# A nanobody against a threonine/serine exporter family protein

Our target was a threonine/serine exporter family protein from Enterocloster aldenensis.

Target sequence: MEVSRYLDLFVDIGQAMLEAGAGIHRVEDTIYRLCGAYGLGRADIFAIRSLILVTIREDTGKSYTDSRRIYGIGTNMARLEELNALSRYICRERPEAAEIDSEKGRMRGEEDEGKI

Starting nanobody: QVQLVESGGGLVQAGGSLRLSCAASGRTPIIFEYGWFRQAPGKEREIVGAIIAIFEITYYADSVRGRVTISRDYAQNTVYLQMNSLKPEDTAVYYCAASTILSTRVSTDEDEYRYWGQGTQVTVSS

Co-folded model of the target and the binder:
């Protein structure tokens, strides 16, 4: 599902920003702008230090919700600058996102890495 | 556009280590995923590992798991492949590849990597 693919990507960006020390308003604004750039529908974004929750509602009435538990927040200004620059690039250029159902060997890296 | 240059290859004895580097140049498009591939004589090119840079998500092929690590230096726009406990079967030309496709999942399909370096030879002697 195209909406779910983009929602997952954008919540991952917001999570990375929050973990790097971005303010809550910045995280919510970034996700909102990303959703708007790709025309995903009406987005309601709620973030606190421990949780990001996003709901997208399409005109059809169909809704998509993603949530992300945040376990640790640090301060990493270099990473935050990278994430801000990348989010602006994504909003401007709207690069293609990978198909979720591809049989071309897409793998979830985190499952293979485990927690360290 | 994007140009990738590998370095750090060479001759090493079995059990040794090497660190390969992949320097990316060009300002656009922005690279979201780097892959390391290798091709041994007479074999098809295979993935070694990959990293989705923005999310720091890594993947390693089973043949090298536990022996390699991918890391990056954002300031220098460089990705590294640290290889330890090298074996003669690791002898190959190693390629850095890049993708501008957004994903939270690593691609093991070389066709999804648009930009490729020229490769660097790694030779592991017994």
């Amino acid at each position: 599902m195209e909406v779910s693919r983009y929602l997952d990507l954008f919540v991952d960006i917001g999570q990375a920003m929050l973990e790097a020390g971005a303010g809550i308003h910045r995280v919510e604004d970034t996700i909102y702008r990303l959703c708007g750039a790709y025309g995903l529908g009406r987005a309601d974004i709620f973030a606190i230090r421990s949780l990001i929750l996003v709901t997208i509602r399409e005109d059809t009435g169909k809704s998509y919700t993603d949530s992300r538990r945040i376990y640790g927040i640090g301060t990493n200004m270099a990473r935050l600058e990278e994430l801000n620059a990348l989010s602006r690039y994504i909003c401007r250029e709207r690069p293609e996102a990978a198909e979720i159902d591809s049989e071309k060997g897409r793998m979830r890296g985190e499952e293979d890495e485990g927690k360290i | 556009q994007v140009q990738l240059v590998e370095s750090g290859g060479g001759l090493v004895q079995a059990g040794g280590s090497l660190r390969l580097s992949c320097a990316a140049s060009g300002r656009t498009p922005i690279i979201f995923e780097y892959g390391w591939f290798r091709q041994a004589p007479g074999k098809e090119r295979e993935i070694v590992g990959a990293i989705i840079a923005i999310f720091e998500i890594t993947y390693y092929a089973d043949s090298v798991r536990g022996r390699v690590t991918i890391s990056r230096d954002y300031a220098q726009n460089t990705v590294y492949l640290q290889m330890n406990s090298l074996k003669p079967e690791d002898t190959a030309v190693y390629y850095c590849a890049a993708s501008t496709i957004l994903s939270t999942r690593v691609s093991t399909d070389e066709d999804e990597y648009r930009y490729w370096g020229q490769g660097t030879q790694v030779t592991v002697s017994s």

Every structure and effect here came from computational prediction, and none was measured.

## The CDR loops and the target's helices

Let's begin with I54M/R105S, numbering sequentially along each chain. This mutant's predicted binding fell far below that of the parent, our best design at any given point. The binder's Ile54 had rested against target Leu83 and Leu86, while its Arg105 had lain along target Ile100 and Arg106 through Arg108. The mutant could not be placed reliably, and either substitution might have been responsible.

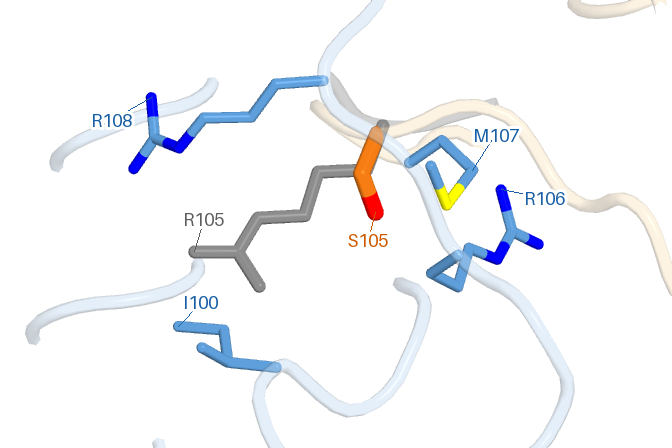
R105S overlaid on the parent's pose near target Ile100, Arg106, Met107 and Arg108, with the old side chain gray, the new one orange and target residues blue. The close-ups each come from a single predicted structure, whose polar contacts are dashed; the text goes by what most predictions agree on, which may be fewer bonds.

Next came E56D/E112K, which our model estimated to diminish binding. In the parent, binder Glu56 had formed a salt bridge with target Arg79, and binder Glu112 another with target Arg106. Shortening one acid and reversing the other's charge could have disrupted both, though no dependable structure emerged to show it.

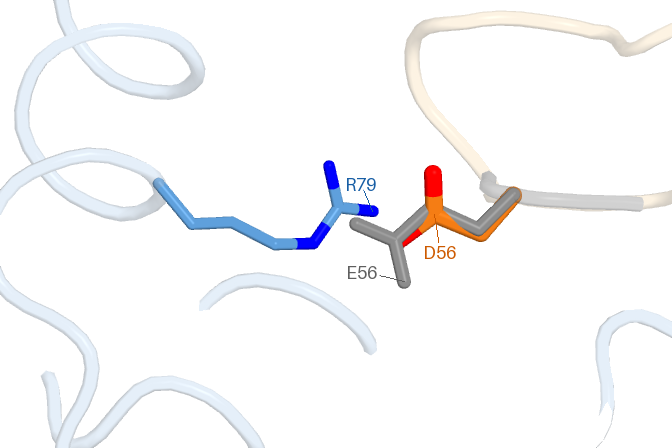
E56D beside target Arg79.

The pair I54M/E56A appeared to disfavor binding strongly in the prediction. Alanine removed the charge that had paired with target Arg79, and methionine put a flexible chain where a branched one had met the target's leucines. The binding geometry was uncertain, and I couldn't divide the blame.

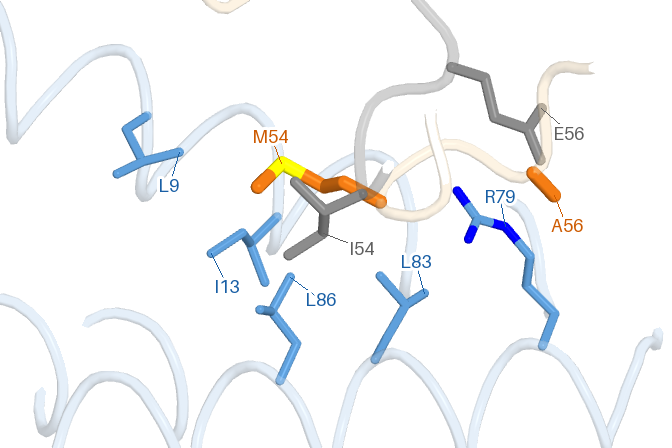
I54M/E56A with target Leu9, Ile13, Arg79, Leu83 and Leu86.

With I30M/F55Y, modelled binding badly underperformed the parent's. Binder Ile30 had leaned on target Leu86 and Tyr89, and binder Phe55 on target Leu9, Asp12 and Ile13. Burying a tyrosine hydroxyl can be costly, but without a trustworthy pose, a poor fit of methionine was just as possible.

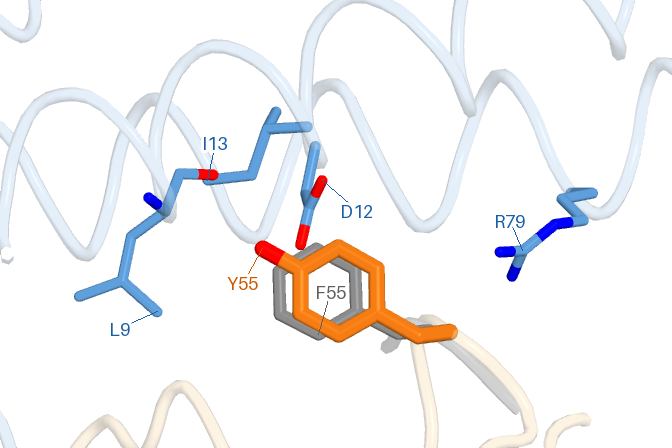
F55Y overlaid on the parent's pose, near target Leu9, Asp12, Ile13 and Arg79.

Over in CDR3, S107G/T108H sharply reduced estimated binding. Binder Ser107 had touched target Arg106, and binder Thr108 had hydrogen-bonded to the backbone of target Gly105. Glycine may have loosened the loop, or histidine may have been too large to replace threonine's hydroxyl. The model left the arrangement unresolved.

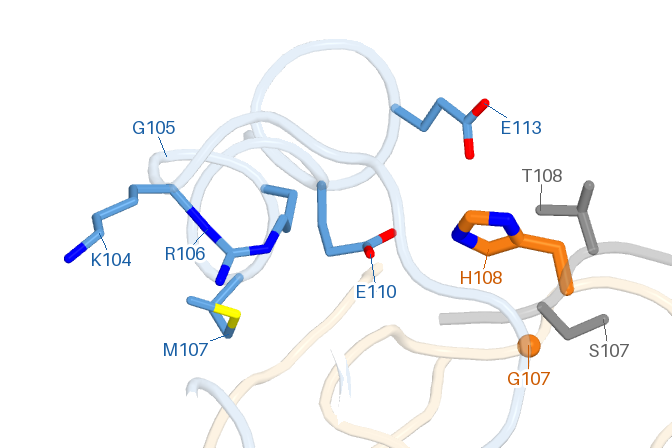
S107G/T108H near target Lys104, Gly105, Arg106 and Met107.

Taken on its own, T104R appeared neutral for predicted binding, so the parent stayed. Binder Thr104 had hydrogen-bonded to target Asp8, whereas arginine made salt bridges to target Asp8 and Asp12. Why no gain? It also approached the target's positive Arg68, and binder Arg105 lost its hydrogen bond to the backbone of target Ile100. Those costs plausibly cancelled the benefit.

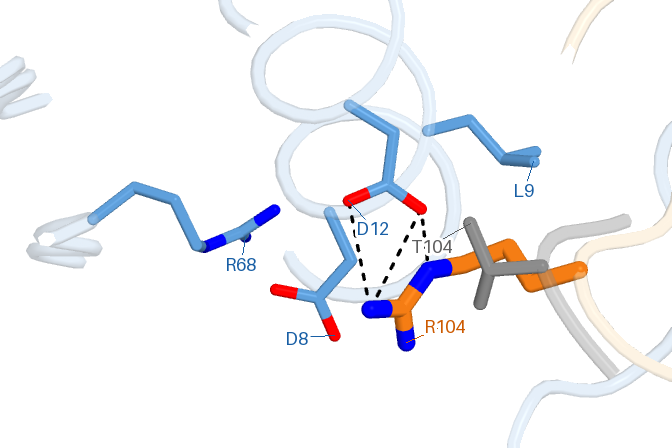
T104R among target Asp8, Leu9, Asp12 and Arg68.

The L102Y mutant was predicted to bind less well than the parent. Binder Leu102 had nestled among target Leu9, Ile90, Pro95 and Ala97, with its backbone bonded to that of target Ala98. No convincing pose came back, but I suspect this nonpolar pocket was a poor home for a larger ring with a polar tip.

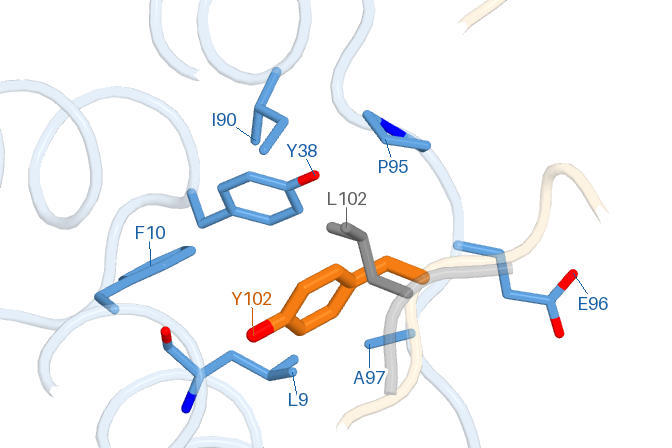
L102Y overlaid on the parent's pose, with target residues including Leu9, Ile90, Pro95 and Ala97.

For E33D/S103Q, our model estimated a large loss of binding. Both original binder residues had engaged target Arg106, Glu33 through a salt bridge and Ser103 through a hydrogen bond. The replacements offered similar chemistry at different lengths, so reach may have mattered, although the complex was too uncertain to check.

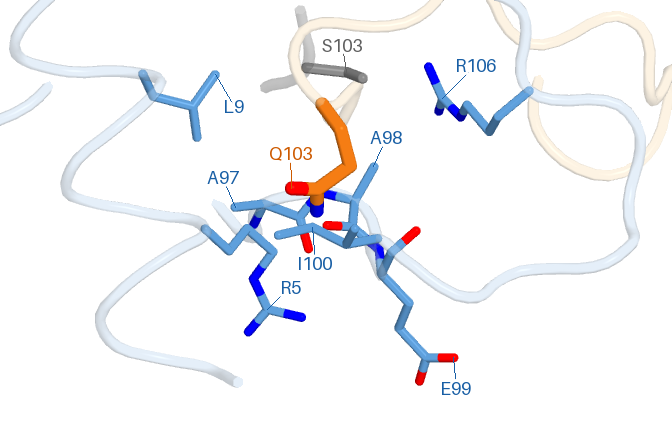
S103Q overlaid on the parent's pose, with target residues including Ala98, Ile100 and Arg106.

## Around target Arg79, Leu83 and Leu86

By itself, E56V appeared to weigh heavily against predicted binding. Valine could not replace the salt bridge from binder Glu56 to target Arg79, and the model no longer settled on a pose. Because this substitution came alone, it pointed directly to the importance of that glutamate.

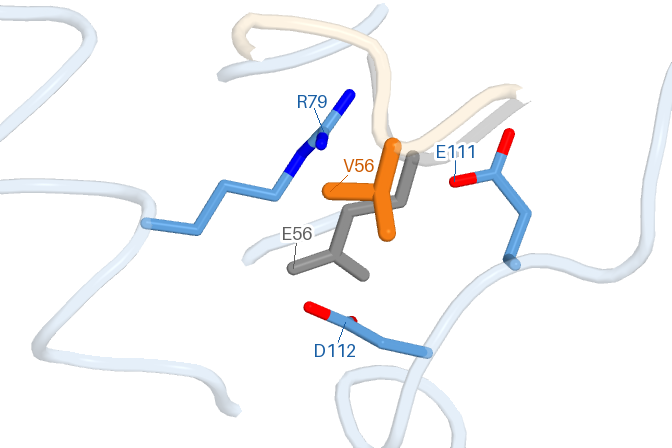
E56V with target Arg79, Glu111 and Asp112.

Computed binding for P29M/I54W trailed far behind the parent's. Binder Pro29 had only grazed target Tyr89, though it might have helped shape CDR1. Tryptophan, meanwhile, may have been too bulky for the spot where binder Ile54 met target Leu83 and Leu86. With no reliable placement, both explanations stayed open.

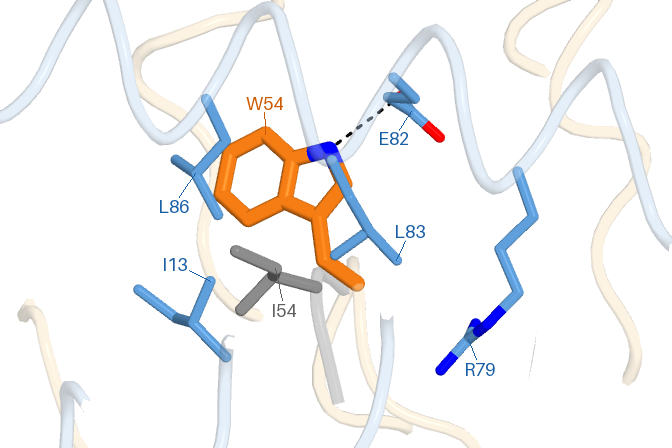
I54W near target Ile13, Arg79, Glu82, Leu83 and Leu86.

Then came I54K, which our model estimated to weaken binding greatly. You might have expected lysine to find the target's nearby Glu82, but no credible complex emerged. The likelier story was that a charge was unwelcome against the target leucines that isoleucine had covered.

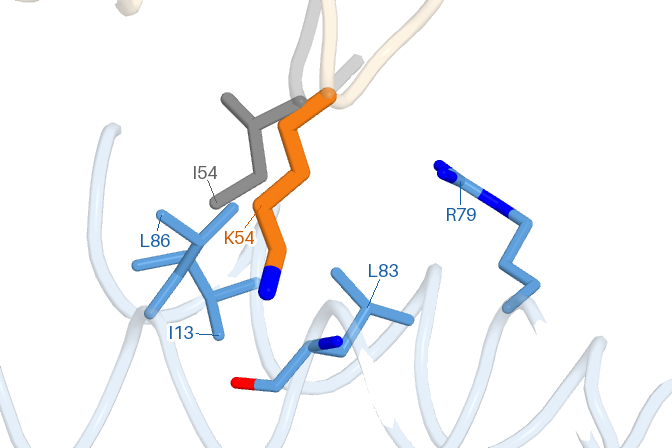
I54K overlaid on the parent's pose, near target Ile13, Arg79, Leu83 and Leu86.

## CDR3 and the target's long loop

Together, I101R/V106P appeared to favor predicted binding, and this mutant became the parent. Binder Ile101 had rested on target Ala98, while the new arginine hydrogen-bonded to the backbone of target Glu99. Proline gave up binder Val106's backbone bond to target Met107, and binder Glu112 switched partners from target Arg106 to Lys104. The new bond or a stiffer loop may have outweighed the losses, but neither substitution was tested alone.

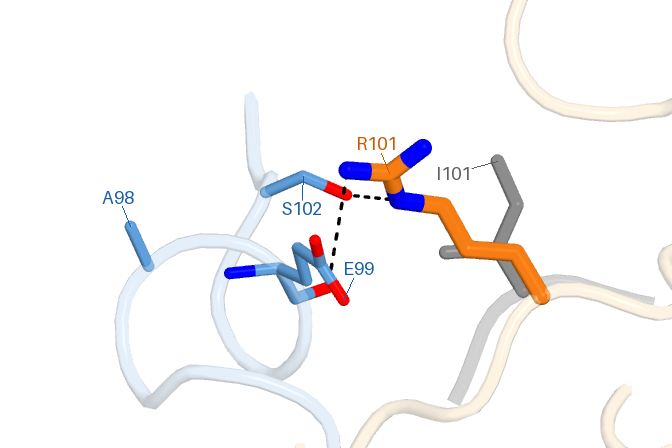
I101R near target Ala98, Glu99 and Ser102, with the old binder overlaid on the new pose.

Against this new parent, L102K fell far short in modelled binding. Binder Leu102 had still been tucked against target Leu9 and Ile90, where burying a charge would presumably be expensive. As with tyrosine, the pose became doubtful, suggesting that the pocket preferred a compact, nonpolar side chain.

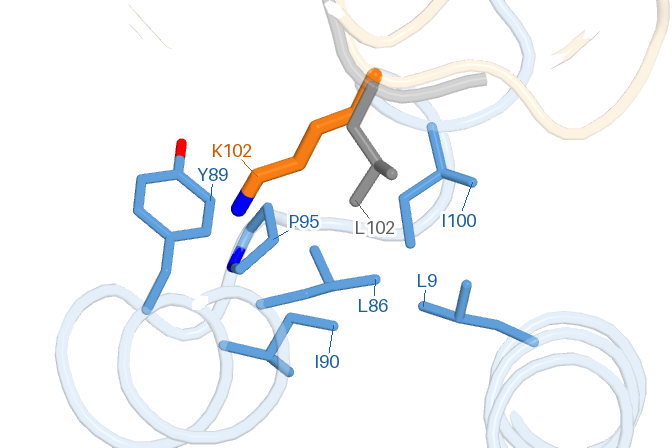
L102K overlaid on the parent's pose, with target residues including Leu9, Ile90 and Pro95.

## CDR2 and its surroundings

Our model estimated that F55L/E56G cut binding severely. Leucine kept binder Phe55's contact with target Asp12 but lost those with Leu9 and Ile13, and glycine abolished the salt bridge to target Arg79. The pose shifted too. A new backbone hydrogen bond from binder Leu55 to that arginine was apparently too little compensation.

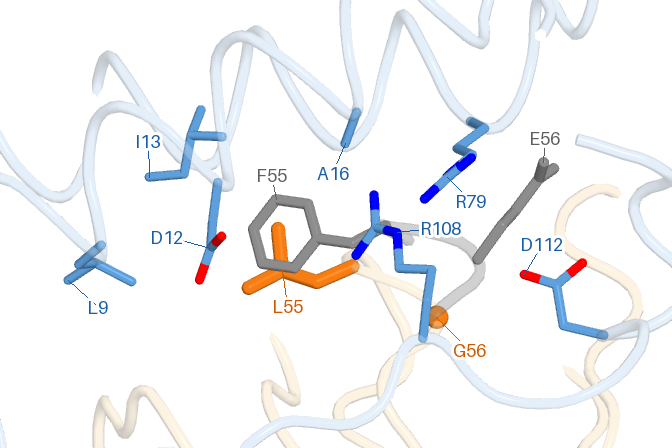
F55L/E56G with target residues including Leu9, Asp12, Ile13 and Arg79.

On its own, I57K appeared to help predicted binding, and it was carried forward. Binder Ile57 had made no consistent contact, whereas lysine formed a salt bridge with target Asp12. Although binder Glu112 lost its bridge to target Lys104, recruiting an idle position seemed worth the trade. Notice that T104R had reached the same aspartate without benefit, perhaps because it also met a like charge.

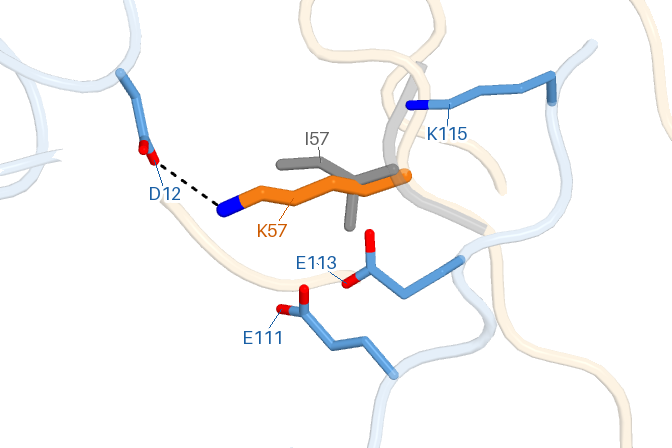
I57K with target Asp12, Glu111, Glu113 and Lys115.

The Y59R/R114K mutant outperformed the parent in computed binding and took its place. Binder residue 59 lay against target Met107 both before and after, and binder residue 114 had no lasting contact in either form. The pose moved, however, bringing binder Ile47 onto target Met107 and binder Arg101 onto target Ala98. That may have helped, but the substituted residues' own contacts didn't explain the gain.

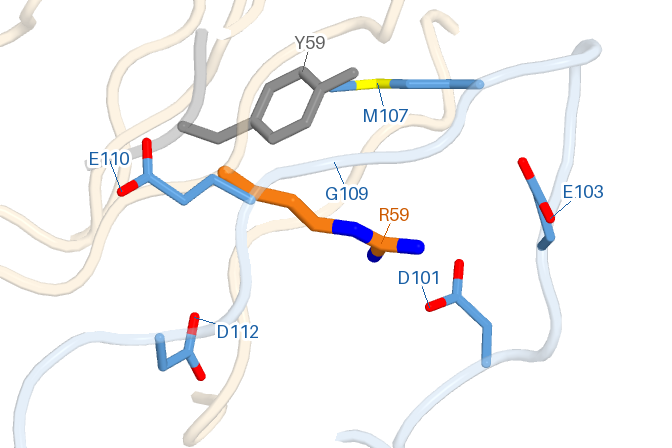
Y59R with target residues including Glu103, Met107, Glu110 and Asp112.

With R59T/D109W, our model estimated weaker binding. Threonine left target Met107 for a hydrogen bond to the backbone of target Ile116. Tryptophan spread over target Lys104, Gly105 and Arg108 but sacrificed binder Asp109's salt bridge to that lysine, which binder Glu112 took up. In the shifted pose, binder Ile47 and Thr108 also let go of target Met107, so uncovering that methionine may have contributed.

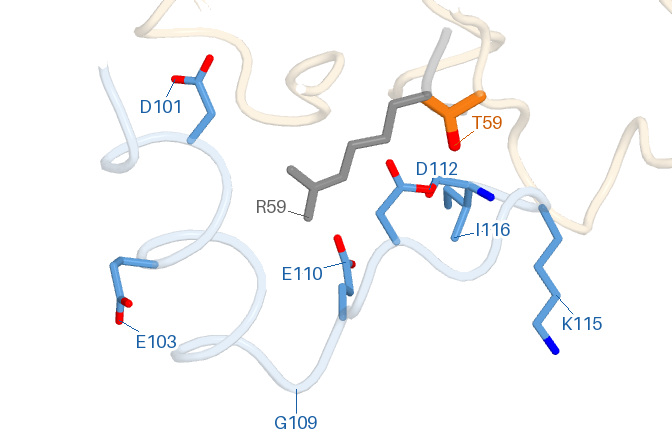
R59T with target residues including Glu110, Asp112, Lys115 and Ile116.

Taken alone, I54H appeared to disfavor binding in the model. Histidine retained isoleucine's contacts with target Glu82, Leu83 and Leu86 and even added a hydrogen bond to that glutamate. But the nanobody shifted, and its Glu56 lost the salt bridge to target Arg79. A local gain may thus have cost a more valuable interaction nearby.

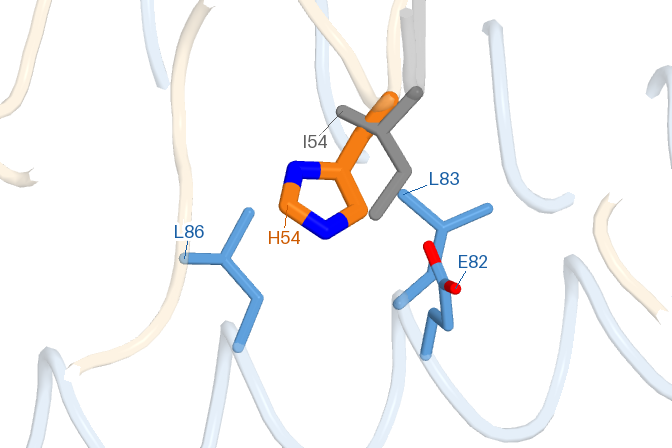
I54H against target Glu82, Leu83 and Leu86.

## The whole interface

The best design carried I57K/Y59R/I101R/V106P/R114K. Its predicted binding was far better than the starting nanobody's, and its interface was modelled with confidence.

Final nanobody: QVQLVESGGGLVQAGGSLRLSCAASGRTPIIFEYGWFRQAPGKEREIVGAIIAIFEKTRYADSVRGRVTISRDYAQNTVYLQMNSLKPEDTAVYYCAASTRLSTRPSTDEDEYKYWGQGTQVTVSS

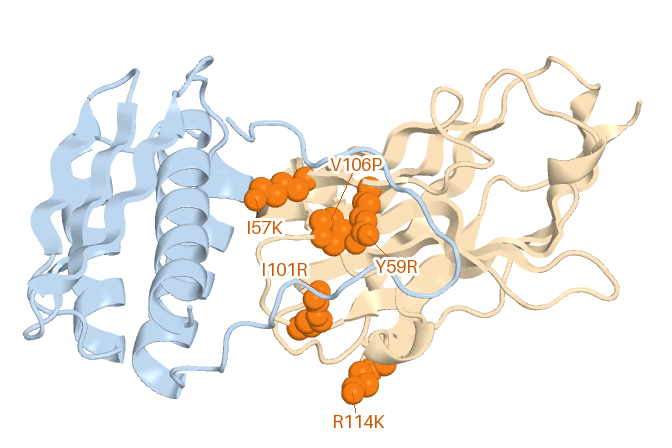
The final complex, with the target pale blue, the binder pale orange and side chains that differ from the start as orange spheres.

So what did this target want? The predictions favored nonpolar side chains against its helices: binder Ile54 on target Leu83 and Leu86, and binder Leu102 between target Leu9 and Ile90. Binder Ile30 and Phe55 extended that surface, though they were changed only in double mutants.

Around that core, they favored complementary charges, especially a glutamate at binder position 56 for target Arg79 and a lysine at binder position 57 for target Asp12. Along the target's loop, the best model covered Met107 with binder Ile47, Arg59, Ala61 and Thr108, and paired backbones through binder Tyr60 and Asp62. I101R/V106P and Y59R/R114K earned their places only as pairs.

The predictions argued against charged or polar side chains at binder positions 54 and 102, and against giving up binder Glu56. They favored adding a salt bridge from an unused position while leaving the nonpolar core intact.